The antibody Fv covered a patch of β-strands and adjoining loops on a PqqD family protein from Sulfolobaceae, a surface where phenylalanine and valine side chains lay among charged ones. Everything said here about binding, contacts and outcomes alike, comes from computed structure predictions, not measurements.

Target: MELKKRIKLKEEKFGVVVFDTETEKVFVTNNIGKEIIEKLKEGKNLNQIVDELVKEYEEDSEQIRKDVNEFIEQLKKMDLVKE

Starting design: VH: DVQLQESGPSLVKPSQTLSLTCSVTGDSIGIPAWSWIRKFPGNRLEYMGYVFPYDYTDYNPSLKSRISITRDTSKNQYYLDLNSVTTEDTATYYCANHKLEYWGQGTLVTVSA VL: DIVLTQSPATLSVTPGNSVSLSCRASQSVGNKLHWYQQKSHESPRLLIKAASTLESGIPSRFSGSGSGTDFTLSINSVETEDFGMYFCQQSLDDIGTFGGGTKLEIK

Residues are numbered sequentially along each chain, not by an antibody scheme. At the start, heavy-chain Phe52, Pro53 and Tyr54 in CDR-H2 together covered target Val17, Phe19, Val26 and Val28. Heavy-chain His98 and Lys99 in CDR-H3 met the target loop from Thr21 to Glu24, and light-chain Asp94 in CDR-L3 paired with target Lys8. Each mutant was built on, and compared with, the best design so far, called the template.

## Mutant 1

Heavy-chain F52P+Y54E with light-chain S91N underperformed in silico. Heavy-chain Phe52 had rested against target Lys8, Lys10 and Phe19, and Tyr54 against target Val17 and Val28; the mutant had no reliable placement. Losing both rings and bringing a carboxylate toward valines were plausible causes.

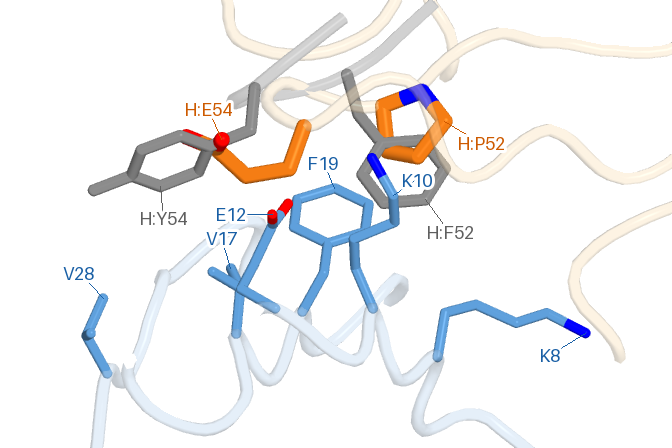
Heavy-chain F52P+Y54E near target Lys10, Val17, Phe19 and Val28, with old side chains gray, new ones orange and target residues blue. Each close-up shows one of several predicted models, with close polar atoms joined by dashes; a bond that most other predictions lack is treated as absent in the text.

## Mutant 2

Light-chain S91E+L92Y improved predicted binding, and this mutant became the template. Neither CDR-L3 position had held a steady contact. Now Glu91 formed a salt bridge and a backbone hydrogen bond with target Arg6, while Tyr92 packed against and hydrogen-bonded to target Lys5. Light-chain Asp94 also paired with that arginine. Engaging this basic loop probably drove the gain, though neither edit was tested alone.

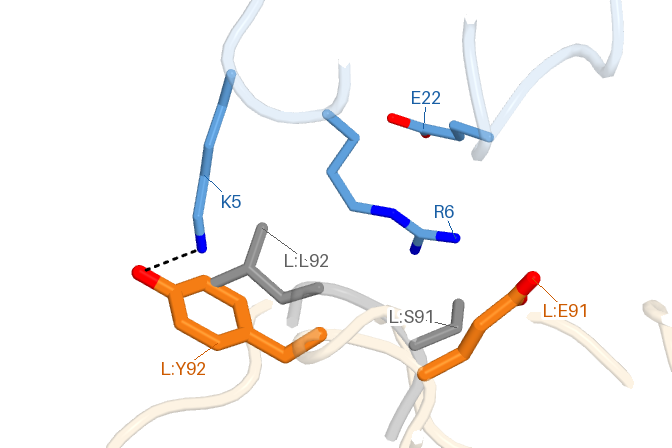
Light-chain S91E+L92Y beside target Lys5, Arg6 and Glu22.

## Mutant 3

Heavy-chain Y56V with light-chain Y92K+D94S was predicted to be damaging, and the complex became uncertain. Valine could hardly replace the hydrogen bond from heavy-chain Tyr56 to target Glu12. The light-chain edits also made CDR-L3 more positive, probably a poor match for target Lys5 and Arg6.

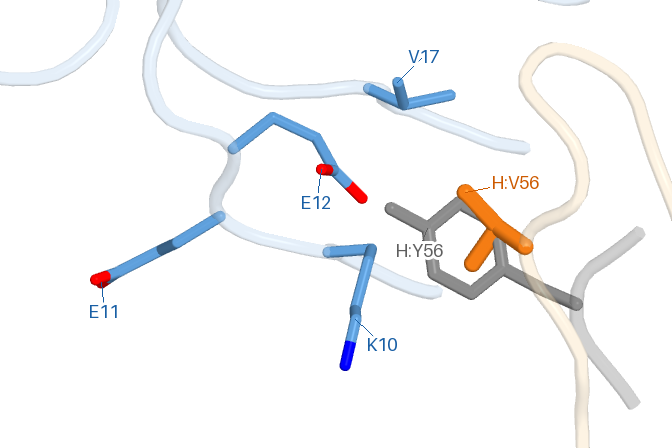
Heavy-chain Y56V with target Lys10, Glu12 and Val17.

## Mutant 4

With heavy-chain P32L and light-chain Y92H+D93R, predicted binding was reduced. Heavy-chain Leu32 in CDR-H1 lost proline's packing on target Glu24. Light-chain His92 gave up target Lys5 and only grazed Arg6, while light-chain Arg93 found no steady partner.

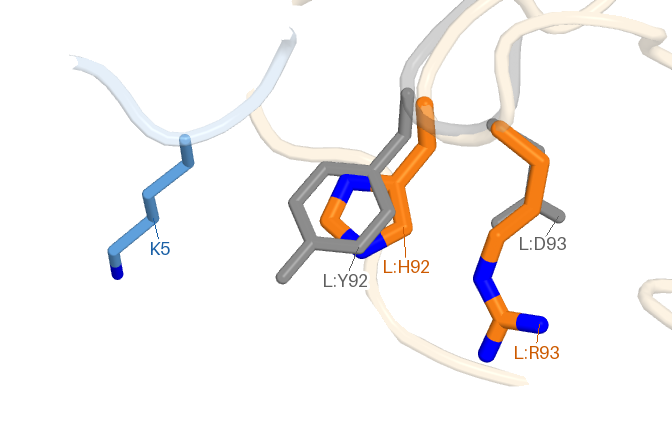
Light-chain Y92H+D93R near target Lys5.

## Mutant 5

Heavy-chain A33K+F52W with light-chain D94N underperformed badly in silico, yielding no dependable pose. The larger heavy-chain residues may have crowded target Phe19, and asparagine lacked the charge that had paired light-chain Asp94 with target Arg6.

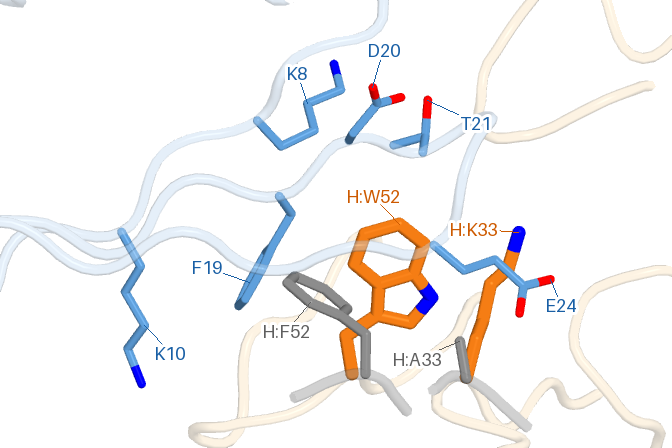
Heavy-chain A33K+F52W around target Lys8, Lys10, Phe19 and Glu24.

## Mutant 6

Heavy-chain Y54S with light-chain D94Y greatly reduced predicted binding, and the Fv could not be placed with confidence. Serine was probably too small to cover target Val17 and Val28, and tyrosine could not keep the salt bridge to target Arg6.

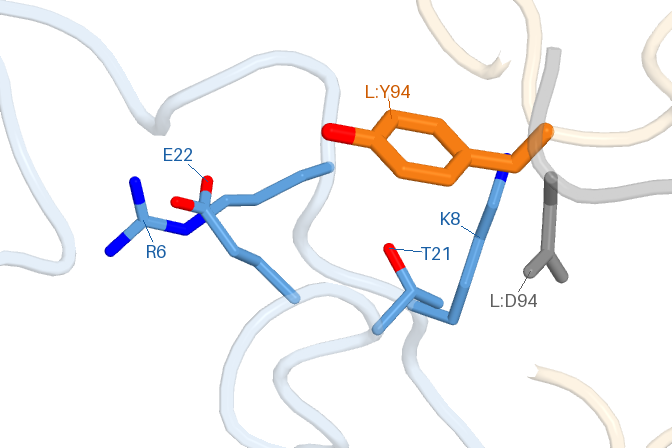
Light-chain D94Y with target Arg6, Lys8 and Thr21.

## Mutant 7

Heavy-chain Y50L+P53W+K99R was predicted to be highly damaging. In the template, Tyr50 had only brushed the target, Pro53 had lain on target Phe19 and Val26, and Lys99 had hydrogen-bonded to the backbone of target Glu22. Tryptophan may have distorted CDR-H2, but without a trustworthy pose the cause remained open.

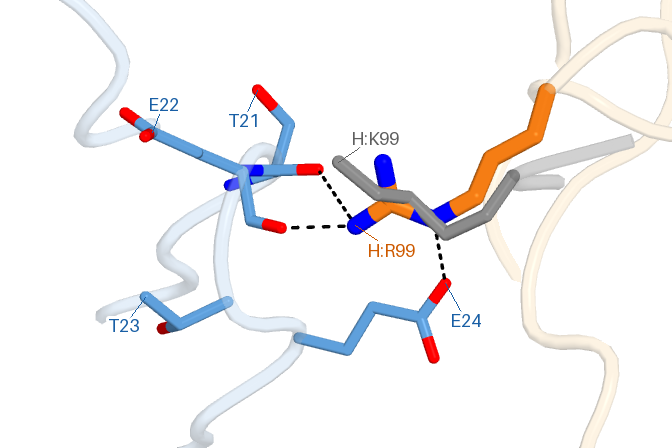
Heavy-chain K99R beside the target loop from Thr21 to Glu24.

## Mutant 8

Heavy-chain S28T+Y56H with light-chain D93E outperformed the template in silico and replaced it. Heavy-chain His56 kept tyrosine's packing on target Lys10 and Val17 and its hydrogen bond to Glu12; the other new residues made no steady contact. Heavy-chain Tyr50 and Tyr54 gained target Phe19 and Phe14, respectively, while heavy-chain Phe52 lost target Lys8 and heavy-chain Pro53 lost Phe19. These trades did not clearly explain the gain.

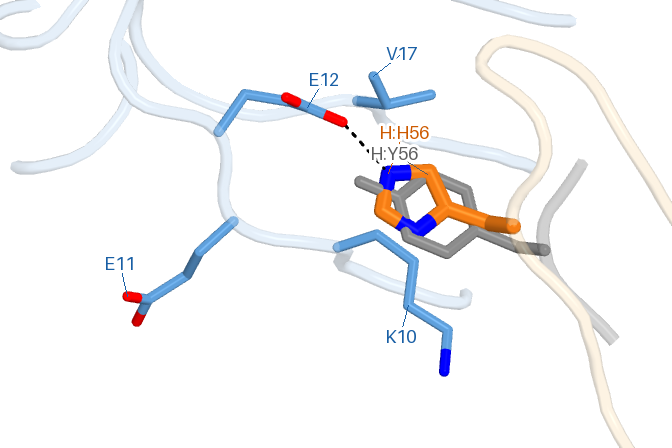
Heavy-chain Y56H with target Lys10, Glu12 and Val17.

## Mutant 9

Predicted binding was sharply reduced by heavy-chain G30R+F52Y+T57I, and no reliable complex emerged. Gly30 and Thr57 had been peripheral, whereas Phe52 had packed against target Lys10 and Phe19. Burying a hydroxyl there may have been costly, although the other edits could have altered loop shape.

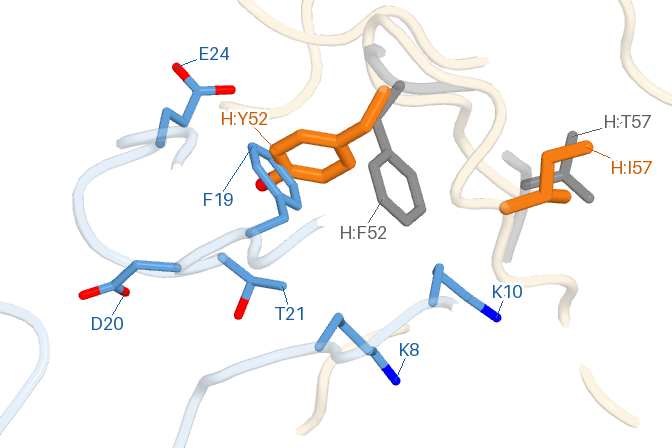
Heavy-chain F52Y+T57I laid onto the template's pose, near target Lys8, Lys10 and Phe19.

## Mutant 10

Heavy-chain P32I+H56Y underperformed in silico. Ile32 lost proline's contacts with target Phe19 and Glu24, and position 56 traded target Glu12 and Val17 for Lys8 and Phe19 as the Fv shifted. Heavy-chain Phe52 moved from target Lys10 to Thr21 and Glu24, heavy-chain Tyr54 gained a backbone hydrogen bond to target Lys10, and heavy-chain Pro53 left target Val26. The new contacts apparently did not repay the losses.

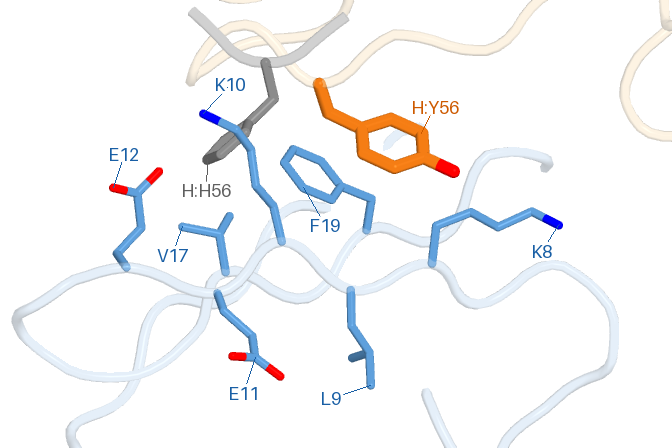
Heavy-chain H56Y among target Lys8, Lys10, Glu12 and Phe19.

## Mutant 11

Heavy-chain H56L with light-chain E91S+Y92L reduced predicted binding. In a shifted pose, heavy-chain Leu56 lay on target Lys8 and Phe19, without the hydrogen bond to Glu12. Light-chain Ser91 kept the backbone hydrogen bond to target Arg6 but lost the salt bridge, suggesting that charge mattered. Light-chain position 92 made only glancing contact before and after.

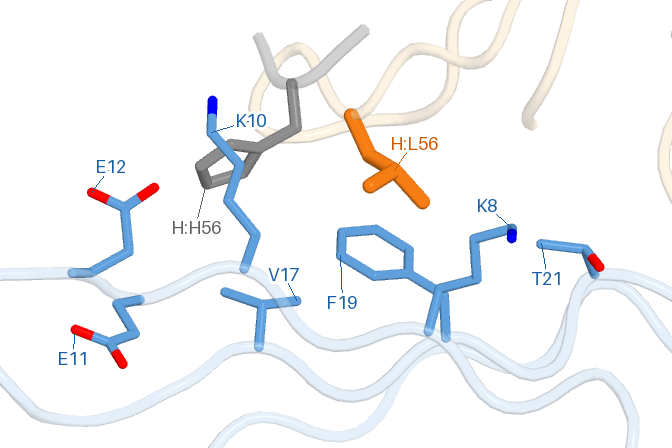
Heavy-chain H56L with target Lys8, Lys10, Glu12 and Phe19.

## Mutant 12

Heavy-chain F52I with light-chain D94E was predicted to be severely damaging, leaving the pose unresolved. Hydrophobicity and charge were both conserved, so shape probably mattered: a flat ring against target Phe19, a short acid by target Arg6 and Thr21, or both.

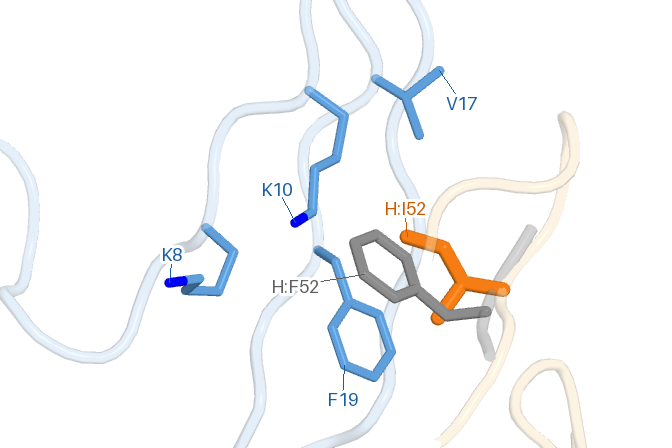
Heavy-chain F52I near target Lys10 and Phe19.

## Mutant 13

Heavy-chain H56L+H98R with light-chain E91S underperformed in silico. Heavy-chain Arg98 replaced a hydrogen bond to target Glu24 with a salt bridge, but heavy-chain Leu56 retained only target Lys10. Light-chain Ser91 and Asp94 both lost target Arg6, the aspartate turning to target Lys8. These losses seemingly outweighed the new ion pairs.

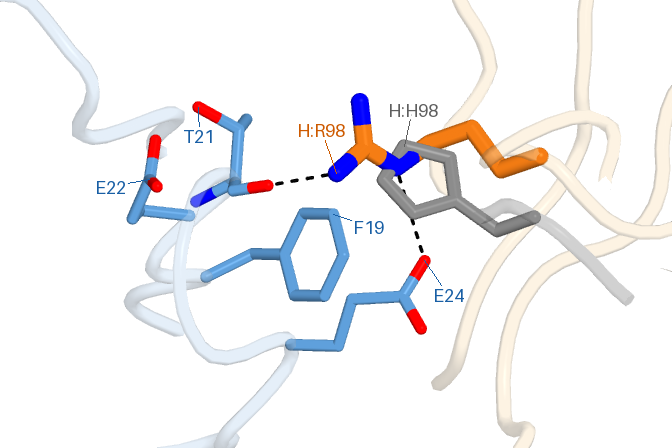
Heavy-chain H98R with target Phe19, Thr21 and Glu24.

## Mutant 14

With heavy-chain Y50F+F52L+Y54I, predicted binding was greatly reduced. The Fv shifted: Phe50 moved from target Phe19 to Thr21, Leu52 kept only target Phe19, and Ile54 left target Phe14, Val17 and Val28 for Lys10. Smaller aliphatic groups probably could not cover this hydrophobic patch as the rings had.

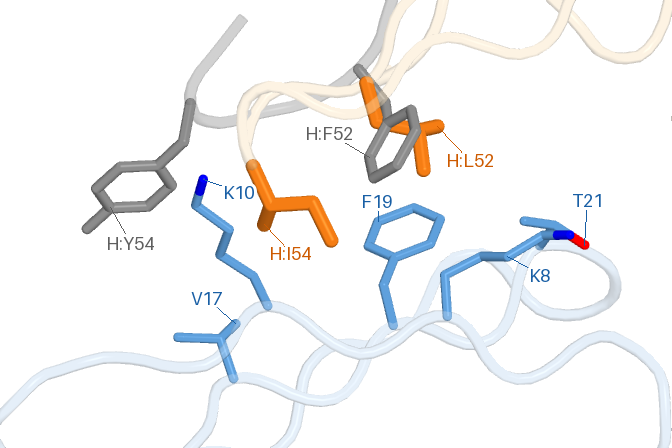
Heavy-chain F52L+Y54I near target Lys10, Val17 and Phe19, with the template laid onto the new pose.

## Mutant 15

Heavy-chain I29S+P32I+H56Y was predicted to be advantageous and became the template. The Fv shifted as in mutant 10, with heavy-chain Tyr56 on target Lys8, Lys10 and Phe19, but heavy-chain Ile32 now packed against target Glu24. Only I29S separated the two mutants, so it made the difference in this background. Ser29 had no steady target contact and perhaps acted by letting CDR-H1 settle differently.

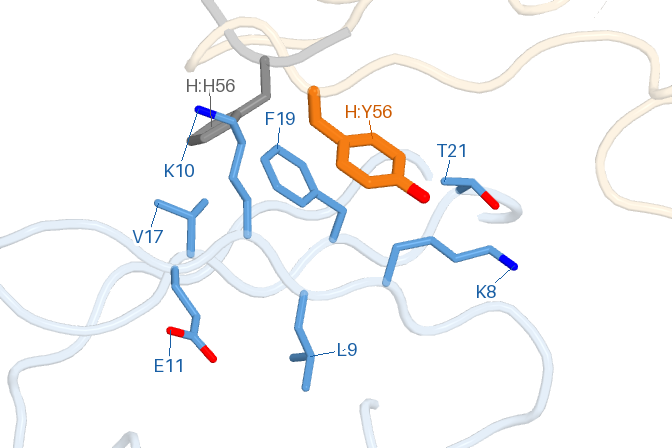
Heavy-chain H56Y among target Lys8, Lys10 and Phe19.

## Mutant 16

Heavy-chain Y56V with light-chain Y92N+D94N strongly underperformed in silico and gave no credible placement. The edits removed the heavy-chain ring on target Lys8, Lys10 and Phe19, the light-chain ring on target Lys5, and the acid bridging target Arg6 and Lys8. Any of these losses could have contributed.

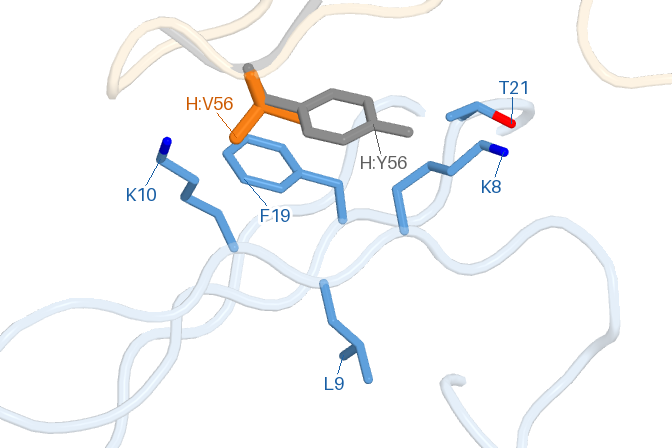
Heavy-chain Y56V with target Lys8, Lys10 and Phe19.

## Mutant 17

Heavy-chain Y54I+Y56F with light-chain Y92F markedly reduced predicted binding. Heavy-chain Phe56 preserved tyrosine's packing, but Ile54 kept only target Val17, losing Phe14, Phe19, Val28 and the backbone hydrogen bond to Lys10. Light-chain Phe92 merely skimmed target Lys5 and Arg6. The contacts therefore pointed to Y54I and Y92F as the likelier causes.

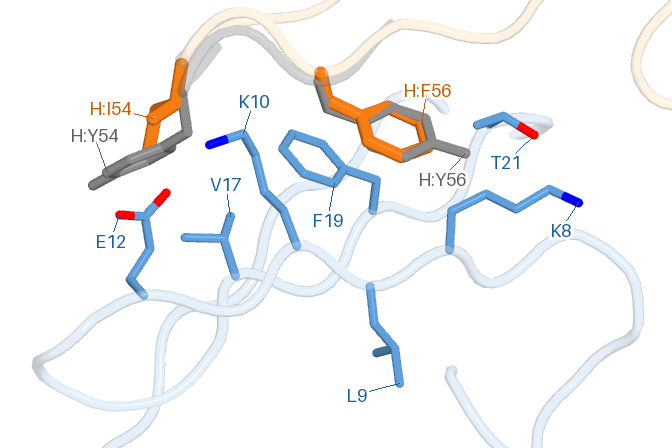
Heavy-chain Y54I+Y56F near target Lys8, Lys10, Val17 and Phe19.

## The final design

Mutant 15 was the best overall and far outperformed the start in silico, with a confidently modelled interface. It carried heavy-chain S28T+I29S+P32I and light-chain S91E+L92Y+D93E; heavy-chain position 56 had returned to tyrosine.

Final design: VH: DVQLQESGPSLVKPSQTLSLTCSVTGDTSGIIAWSWIRKFPGNRLEYMGYVFPYDYTDYNPSLKSRISITRDTSKNQYYLDLNSVTTEDTATYYCANHKLEYWGQGTLVTVSA VL: DIVLTQSPATLSVTPGNSVSLSCRASQSVGNKLHWYQQKSHESPRLLIKAASTLESGIPSRFSGSGSGTDFTLSINSVETEDFGMYFCQQEYEDIGTFGGGTKLEIK

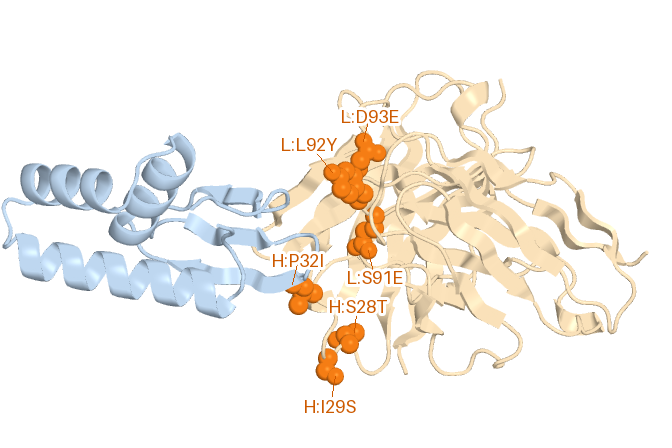
The whole final complex, with the target pale blue, the binder pale orange and side chains that differ from the start as orange spheres.

The predictions favored an aromatic CDR-H2 over the target's strands: heavy-chain Phe52 on target Phe19, Tyr54 across target Phe14, Val17, Phe19 and Val28, and tyrosine or histidine at 56, depending on CDR-H1, against target Lys10. They also favored an acidic CDR-L3, with light-chain Glu91 and Asp94 engaging the basic stretch at target Arg6 and Lys8, and light-chain Tyr92 on target Lys5. Target Glu22 and Glu24 were met by polar or basic partners, namely heavy-chain His98 and Lys99 and light-chain Lys32. Heavy-chain Ile32 was favored only alongside Ser29.

Because edits came in groups, the warnings are inferences. The predictions argued against making CDR-L3 more positive, removing the rings at heavy-chain 54 and 56, and replacing heavy-chain Phe52 or light-chain Asp94, even with close chemical relatives.